The target is a phosphomannomutase from Bacillota, or possibly one domain of it. Its site is formed mostly by helices and a short loop, and mixes hydrophobic and charged side chains.

Target sequence: MQYRDTGRNSKCTPESWNKARKELIDAIVCMGYPEEFGEMIARNLRSEKMMRRMTAYLFSAKPRTAEEIADEMLALMSDRERWIAKKESEQANARYNEFLNGRSEEESK

The starting design, a helical minibinder of 68 residues: MISEEEKKAIRKIIEELYEMLEELKKIVKRLLKEASDPEERKEIRALYYIIALEIIIQIRLLERYLNN

Predicted complex (target, then binder):
């Protein structure tokens, strides 16, 4: 067997990884932050999947501060979110589990 | 198990990290006043966000430690 059978890595290829990285960095720059900030966020997230989720967060939540961006980056890196996501796909108690994590309004300034 | 003395020390470190962030903002503001070259100003802003991100990460890690 001389071939490395890697045909199933099309979603996790260097090309798709670089595209996800570029899209994340472009989103950060579009929000007015330096490219280097986006590069650091991408480096901390590491994986294509986490970078795509971060990009989606940026478009939907439109965070107003670097601290909010850092907070979501750290939340995506959390092992607890990985564990929850690994539970059955239809255990999509994301709303229910977000209730366990959702204390944002409790901080009530 | 974290003692009350240990918690107090950690809270002080967090406060010092917030103070470092404020001091960083002052330094960057001064550097931007002195830099007239647009490319130099971009580099100064980039340095700010890189360092600020590291400080914020440290603060959040310590806060998580207090909550265990």

All structures and binding outcomes here are computed predictions, and none was measured in an experiment. Each mutant carries replacements in the binder and is compared with the parent, the best design so far.

## Mutant 1

What happens on changing leucine 53 to arginine, where the second helix rests on the target's Phe37 and Ala70?

The replacement is predicted to be severely damaging. No reliable binding arrangement emerges, probably because a charge is costly to bury in this hydrophobic patch.

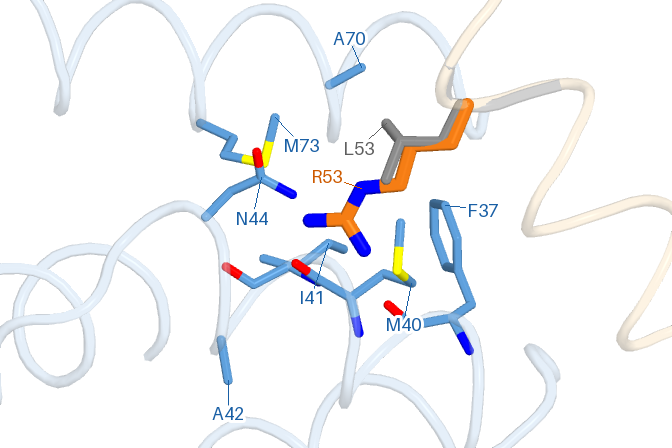
Leucine 53 (gray) to arginine (orange), overlaid on the parent's pose, with target residues including Phe37 and Ala70 in blue. In every panel, a dashed line is a polar contact in that particular model; a bond that most other predictions lack is treated as absent in the text.

## Mutant 2

Arg60 forms a salt bridge with the target's Asp71 and leans on its Leu74. What about arginine 60 to lysine?

This is predicted to be highly damaging, leaving the binder's placement uncertain. Positive charge alone seems insufficient: arginine's longer reach and broad hydrogen-bonding head may matter.

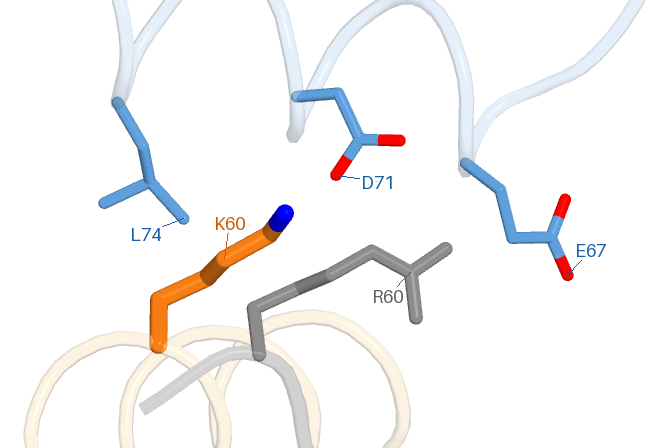
Arginine 60 to lysine, near target Glu67, Asp71 and Leu74.

## Mutant 3

How does arginine 60 to isoleucine fare at the same contact with target Asp71 and Leu74?

It is predicted to be very damaging, and no convincing complex forms. Isoleucine could suit a neighboring leucine but cannot make the salt bridge, the likely loss.

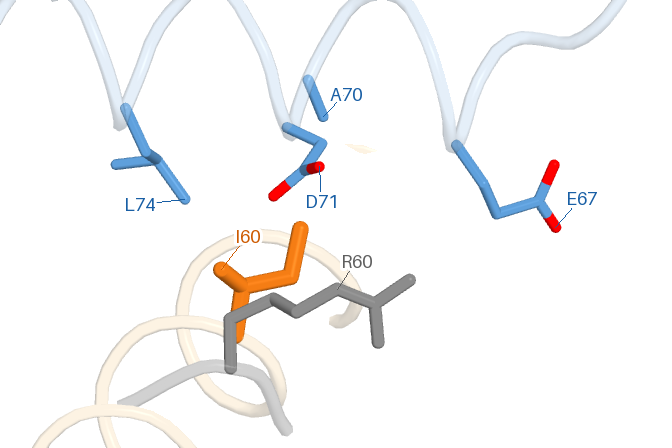
Arginine 60 to isoleucine, near target Asp71 and Leu74.

## Mutant 4

Ile57 lies against the target's Met73 and Leu74. What follows from isoleucine 57 to alanine?

The change is predicted to be strongly damaging. The binder finds no definite position, perhaps because a methyl group cannot cover these hydrophobic residues.

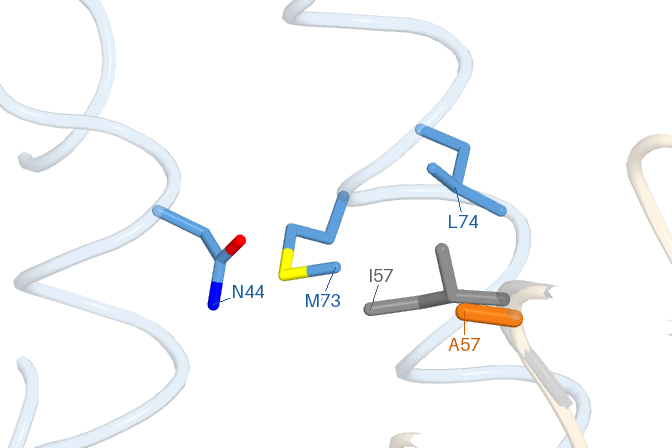
Isoleucine 57 to alanine, overlaid on the parent's pose, with target Met73 and Leu74.

## Mutant 5

Glu54 only grazes the target's Met40. What does glutamate 54 to glutamine do?

It is predicted to be tolerated, with no clear gain, so the parent stays. The binder shifts and its Leu53 reaches target Met40, which Gln54 still only grazes. The charge at 54 appears dispensable here.

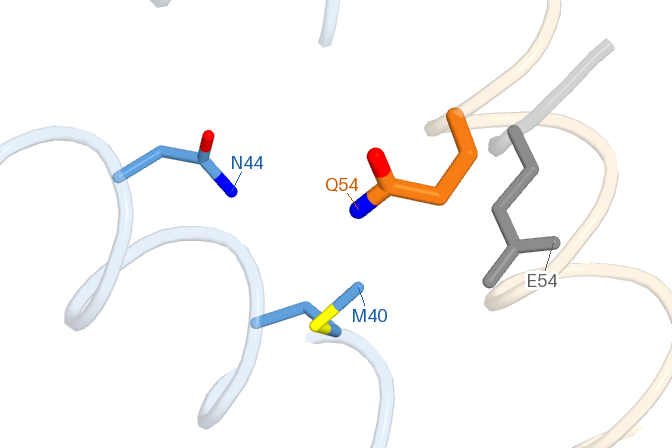
Glutamate 54 to glutamine, beside target Met40 and Asn44.

## Mutant 6

Ile50 contacts target Glu36 and Met40, and Leu53 contacts target Phe37 and Ala70. What if isoleucine 50 to leucine joins leucine 53 to phenylalanine?

Together they are predicted to be severely damaging, with no dependable docking. Both remain hydrophobic, which suggests a problem of shape at either position.

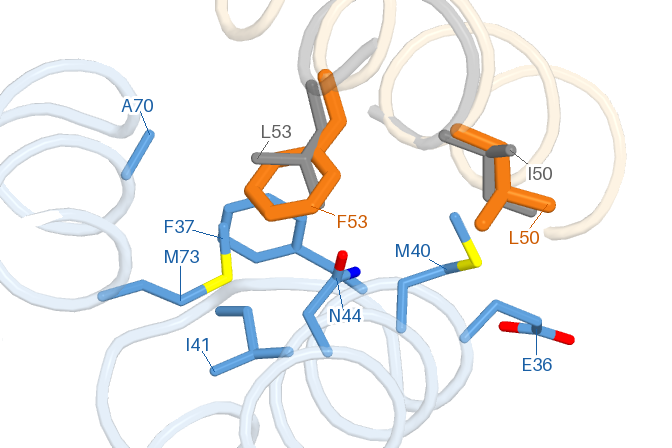
Isoleucine 50 to leucine and leucine 53 to phenylalanine, overlaid on the parent's pose, with target Glu36, Phe37, Met40 and Ala70.

## Mutant 7

Leu21, on the first helix, brushes target Glu67, as Glu54 does target Met40. How do leucine 21 to isoleucine and glutamate 54 to isoleucine fare?

The pair is predicted to be damaging. The binder moves, bringing Leu53 onto target Met40, but neither isoleucine keeps a steady contact. The contacts do not reveal which is responsible.

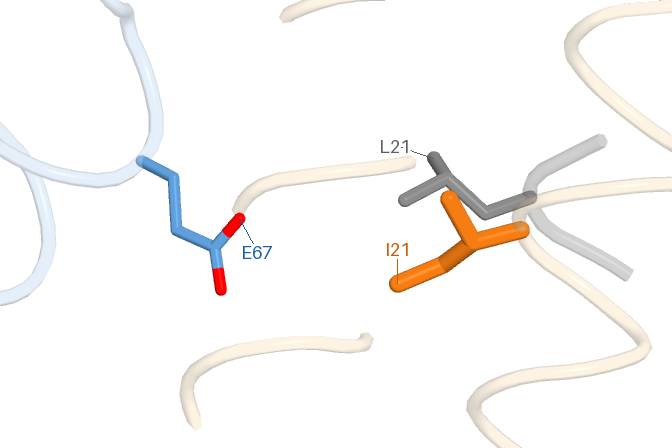
Leucine 21 to isoleucine, near target Glu67.

## Mutant 8

Ile56 rests on target Glu67, while Arg60 meets target Asp71 and Leu74. What comes of isoleucine 56 to valine with arginine 60 to lysine?

This mutant is predicted to be highly damaging and cannot be placed reliably. The lysine did as much alone, so valine's effect is unknown.

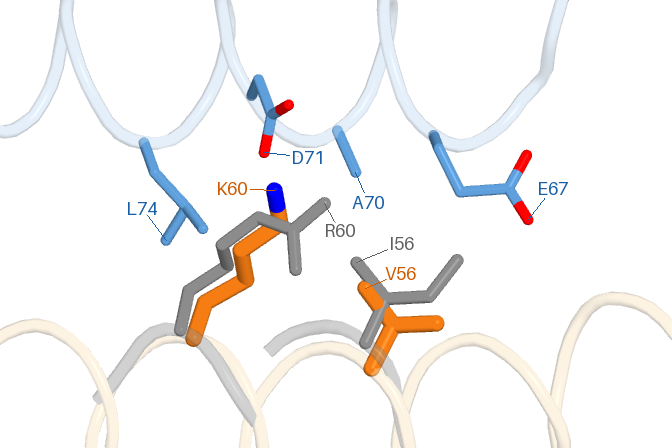
Isoleucine 56 to valine and arginine 60 to lysine, overlaid on the parent's pose, with target Glu67, Asp71 and Leu74.

## Mutant 9

What about leucine 21 to lysine, where the leucine just reaches the target's Glu67?

The replacement is predicted to be advantageous, and this mutant becomes the parent. Lys21 lies along target Glu67 and forms a salt bridge with it, so charge pairing is the likely benefit. The binder also shifts, setting Leu53 against target Met40 and pairing Arg64 with target Glu81.

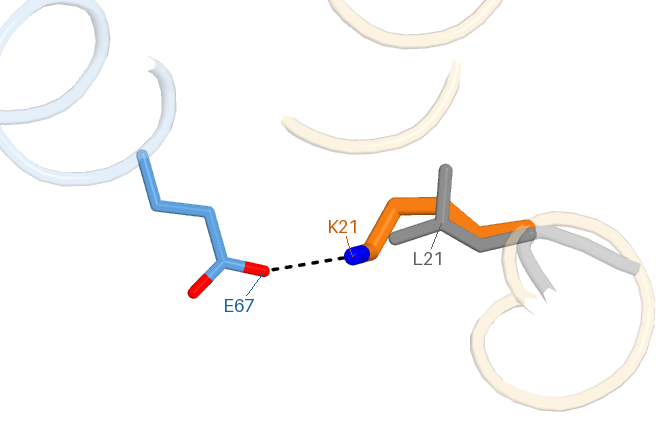
Leucine 21 to lysine, near target Glu67.

## Mutant 10

Tyr49 nestles among the target's Tyr33, Pro34, Phe37 and Ala66, and Glu54 skims target Met40. What do tyrosine 49 to alanine and glutamate 54 to arginine do?

They are predicted to be very damaging, and the complex becomes uncertain. Losing the ring's broad contact is a plausible cause, though the arginine may contribute.

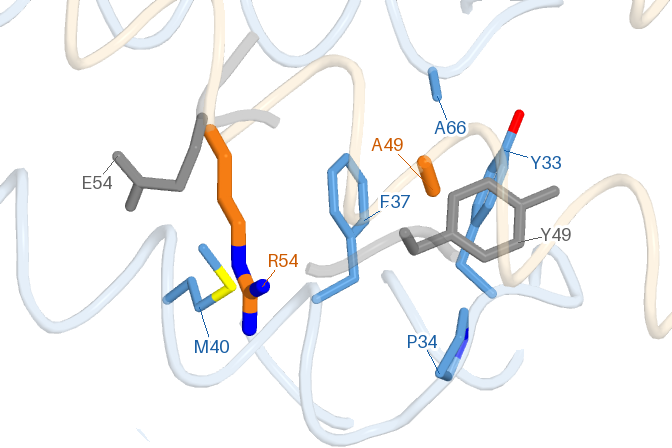
Tyrosine 49 to alanine and glutamate 54 to arginine, with target Tyr33, Pro34, Phe37, Met40 and Ala66.

## Mutant 11

Lys21 pairs with target Glu67, and Tyr49 covers the patch around target Pro34. How does lysine 21 to arginine fare with tyrosine 49 to alanine?

The combination is predicted to be severely damaging, with no settled binding mode. Suspicion falls on the alanine shared with the previous mutant, although it is not tested alone.

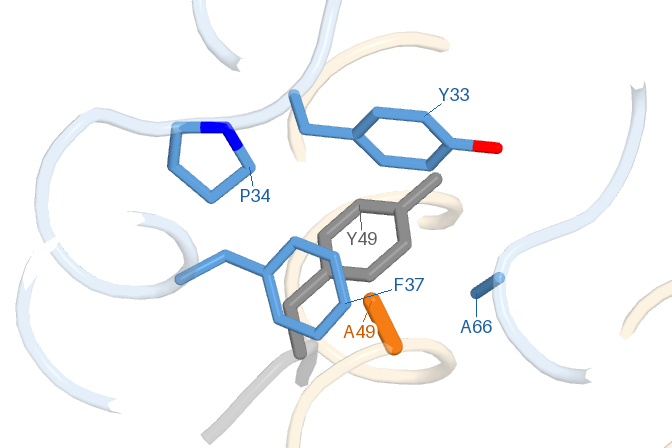
Tyrosine 49 to alanine, with target Tyr33, Pro34, Phe37 and Ala66.

## Mutant 12

Leu53 now touches target Phe37, Met40 and Ala70. What is the effect of leucine 53 to methionine?

It is predicted to be damaging. Met53 keeps those partners and adds target Met73, while Ile50 trades target Glu36 for Met40. Despite its extra reach, flexible methionine may fit less snugly than leucine.

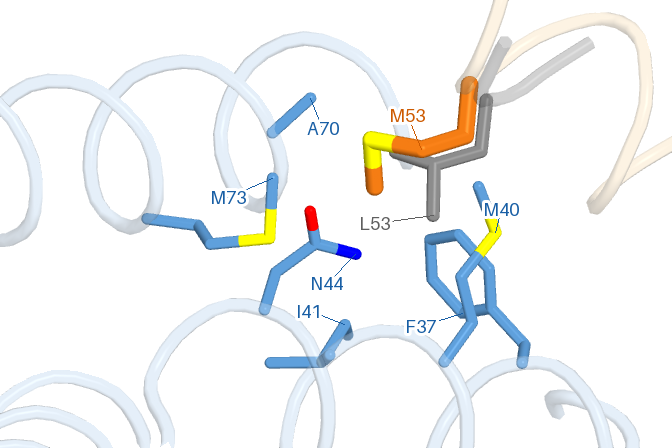
Leucine 53 to methionine, among target Phe37, Met40, Ala70 and Met73.

## Mutant 13

Neither Leu61 nor Tyr65 consistently touches the target. What happens with leucine 61 to phenylalanine and tyrosine 65 to glutamate?

The pair is predicted to be advantageous, and both are carried forward. Neither new residue makes a lasting contact, so the contacts leave this gain unexplained.

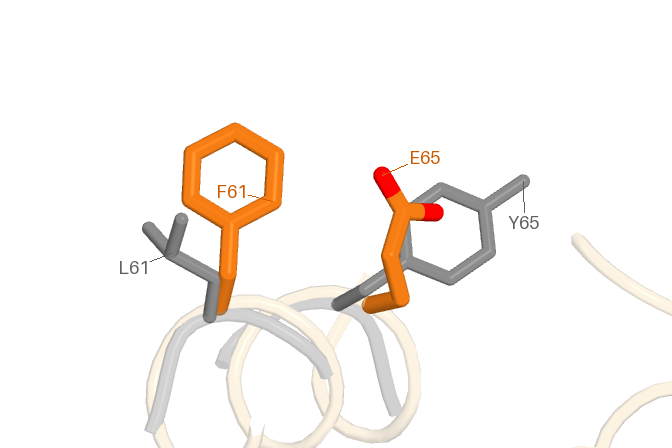
Leucine 61 to phenylalanine and tyrosine 65 to glutamate, with no target residue close enough to draw.

## Mutant 14

Ala46 sits against target Pro34 and Glu36, and Leu53 against target Phe37 and Ala70. What about alanine 46 to tryptophan with leucine 53 to isoleucine?

This is predicted to be strongly damaging, yielding no trustworthy arrangement. Tryptophan may crowd the target's loop, isoleucine's branching may fit poorly, or both.

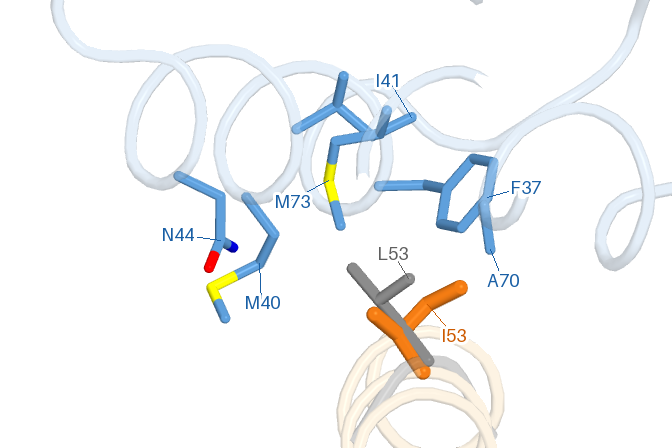
Leucine 53 to isoleucine, overlaid on the parent's pose, with target Phe37, Met40 and Ala70.

## Mutant 15

Ala52 has no regular partner on the target. What does alanine 52 to leucine bring?

It is predicted to be advantageous and gives the new parent. Leu52 lightly touches target Ala66, and Leu53 gains target Met73. The larger side chain may help indirectly, by adjusting how the helix sits.

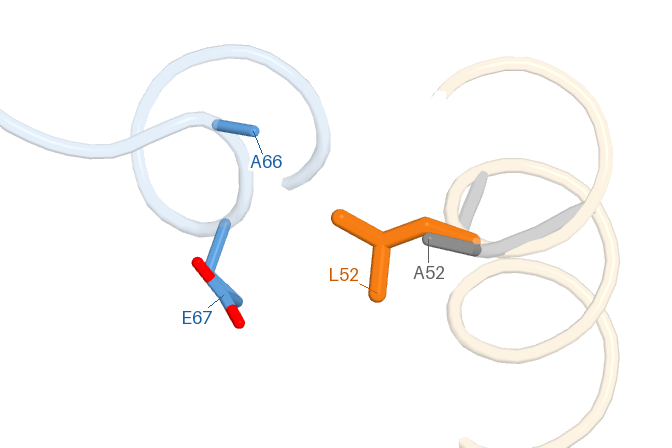
Alanine 52 to leucine, near target Ala66 and Glu67.

## Mutant 16

Glu54 brushes target Met40, and Ile57 rests on target Met73. What follows from glutamate 54 to proline and isoleucine 57 to leucine?

The two are predicted to be highly damaging. The binder shifts, though Pro54 meets target Met40 and Leu57 keeps target Met73. Proline lacks a backbone hydrogen-bond donor and may distort the helix, but the leucine could share the blame.

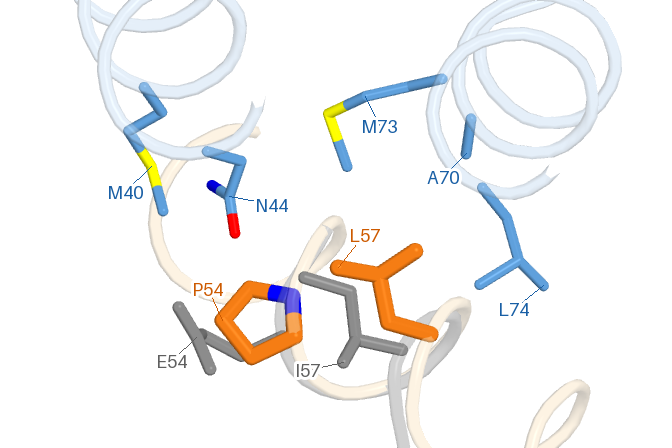
Glutamate 54 to proline and isoleucine 57 to leucine, with target Met40, Met73 and Leu74.

## Mutant 17

Tyr49 contacts target Tyr33, Pro34, Phe37 and Ala66, and Leu53 contacts target Phe37, Met40, Ala70 and Met73. How do tyrosine 49 to leucine and leucine 53 to phenylalanine fare?

They are predicted to be very damaging, with no clear placement. Aromatic and aliphatic shapes apparently cannot trade places here.

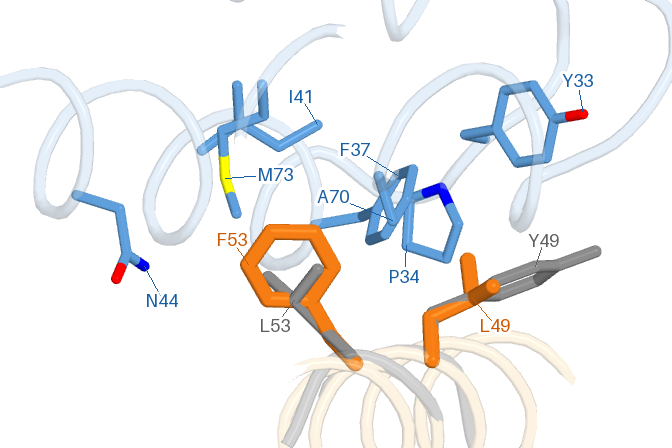
Tyrosine 49 to leucine and leucine 53 to phenylalanine, overlaid on the parent's pose, with target Tyr33, Phe37, Ala70 and Met73.

## Mutant 18

Leu31 makes no steady contact, while Ile50 leans on target Glu36. What comes of leucine 31 to methionine with isoleucine 50 to valine?

This mutant is predicted to be advantageous and becomes the parent. Val50 touches target Glu36 and Met40, Met31 grazes target Arg103, and Phe61 gains target Arg82. The binder may seat better, but neither replacement can be credited alone.

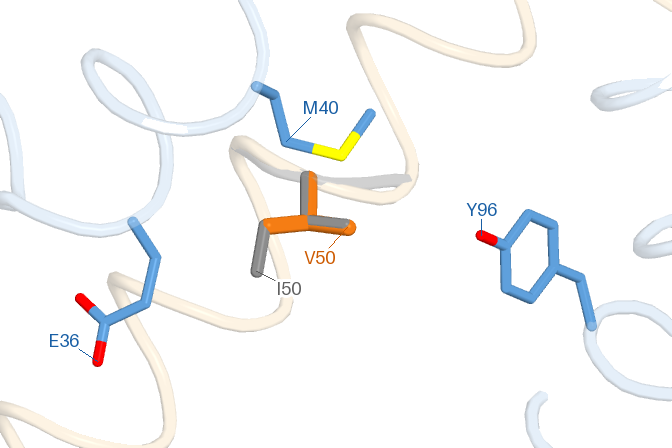
Isoleucine 50 to valine, with the old binder overlaid on the new pose, near target Glu36, Met40 and Tyr96.

## Mutant 19

Arg64 now lies against the target's Arg82, bringing two positive charges close. What does arginine 64 to methionine do?

It is predicted to be severely damaging, so the parent stays. Met64 hardly reaches target Arg82, and the binder's Gln58 loses its hydrogen bond to the backbone of target Ser89. These losses may outweigh any relief from repulsion.

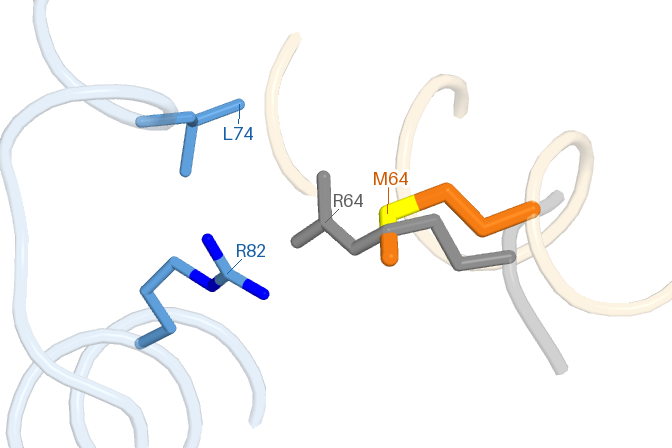
Arginine 64 to methionine, near target Leu74 and Arg82.

## What the target wants

The best design is mutant 18, predicted to be far better than the start. It carries Lys21, Met31, Val50, Leu52, Phe61 and Glu65.

Final sequence: MISEEEKKAIRKIIEELYEMKEELKKIVKRMLKEASDPEERKEIRALYYVILLEIIIQIRFLERELNN

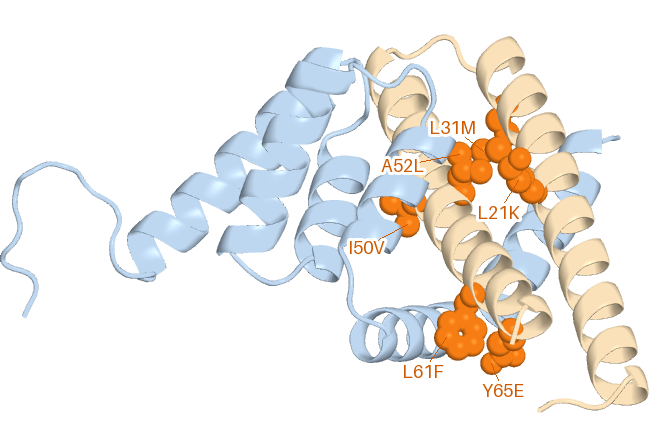
The final complex, with the target pale blue, the binder pale orange and side chains that differ from the start as orange spheres.

In this confidently modelled complex, the binder's second helix carries most of the interface. The predictions favor hydrophobic side chains of particular shapes: leucine at 53 against target Phe37, Met40, Ala70 and Met73, and isoleucine at 57 against target Met73 and Ala85. They also favor leucine over alanine at 52. Tyrosine at 49, valine at 50 and phenylalanine at 61 have support only from paired replacements.

Around this core, the predictions favor arginine at 60 for target Asp71, lysine at 21 for target Glu67, and arginine at 64 despite the nearby like charge. They disfavor arginine or methionine at 53, shrinking 57 to alanine, and even the conservative lysine at 60. Less certainly, they argue against removing the ring at 49, adding bulk at 46 or putting proline at 54.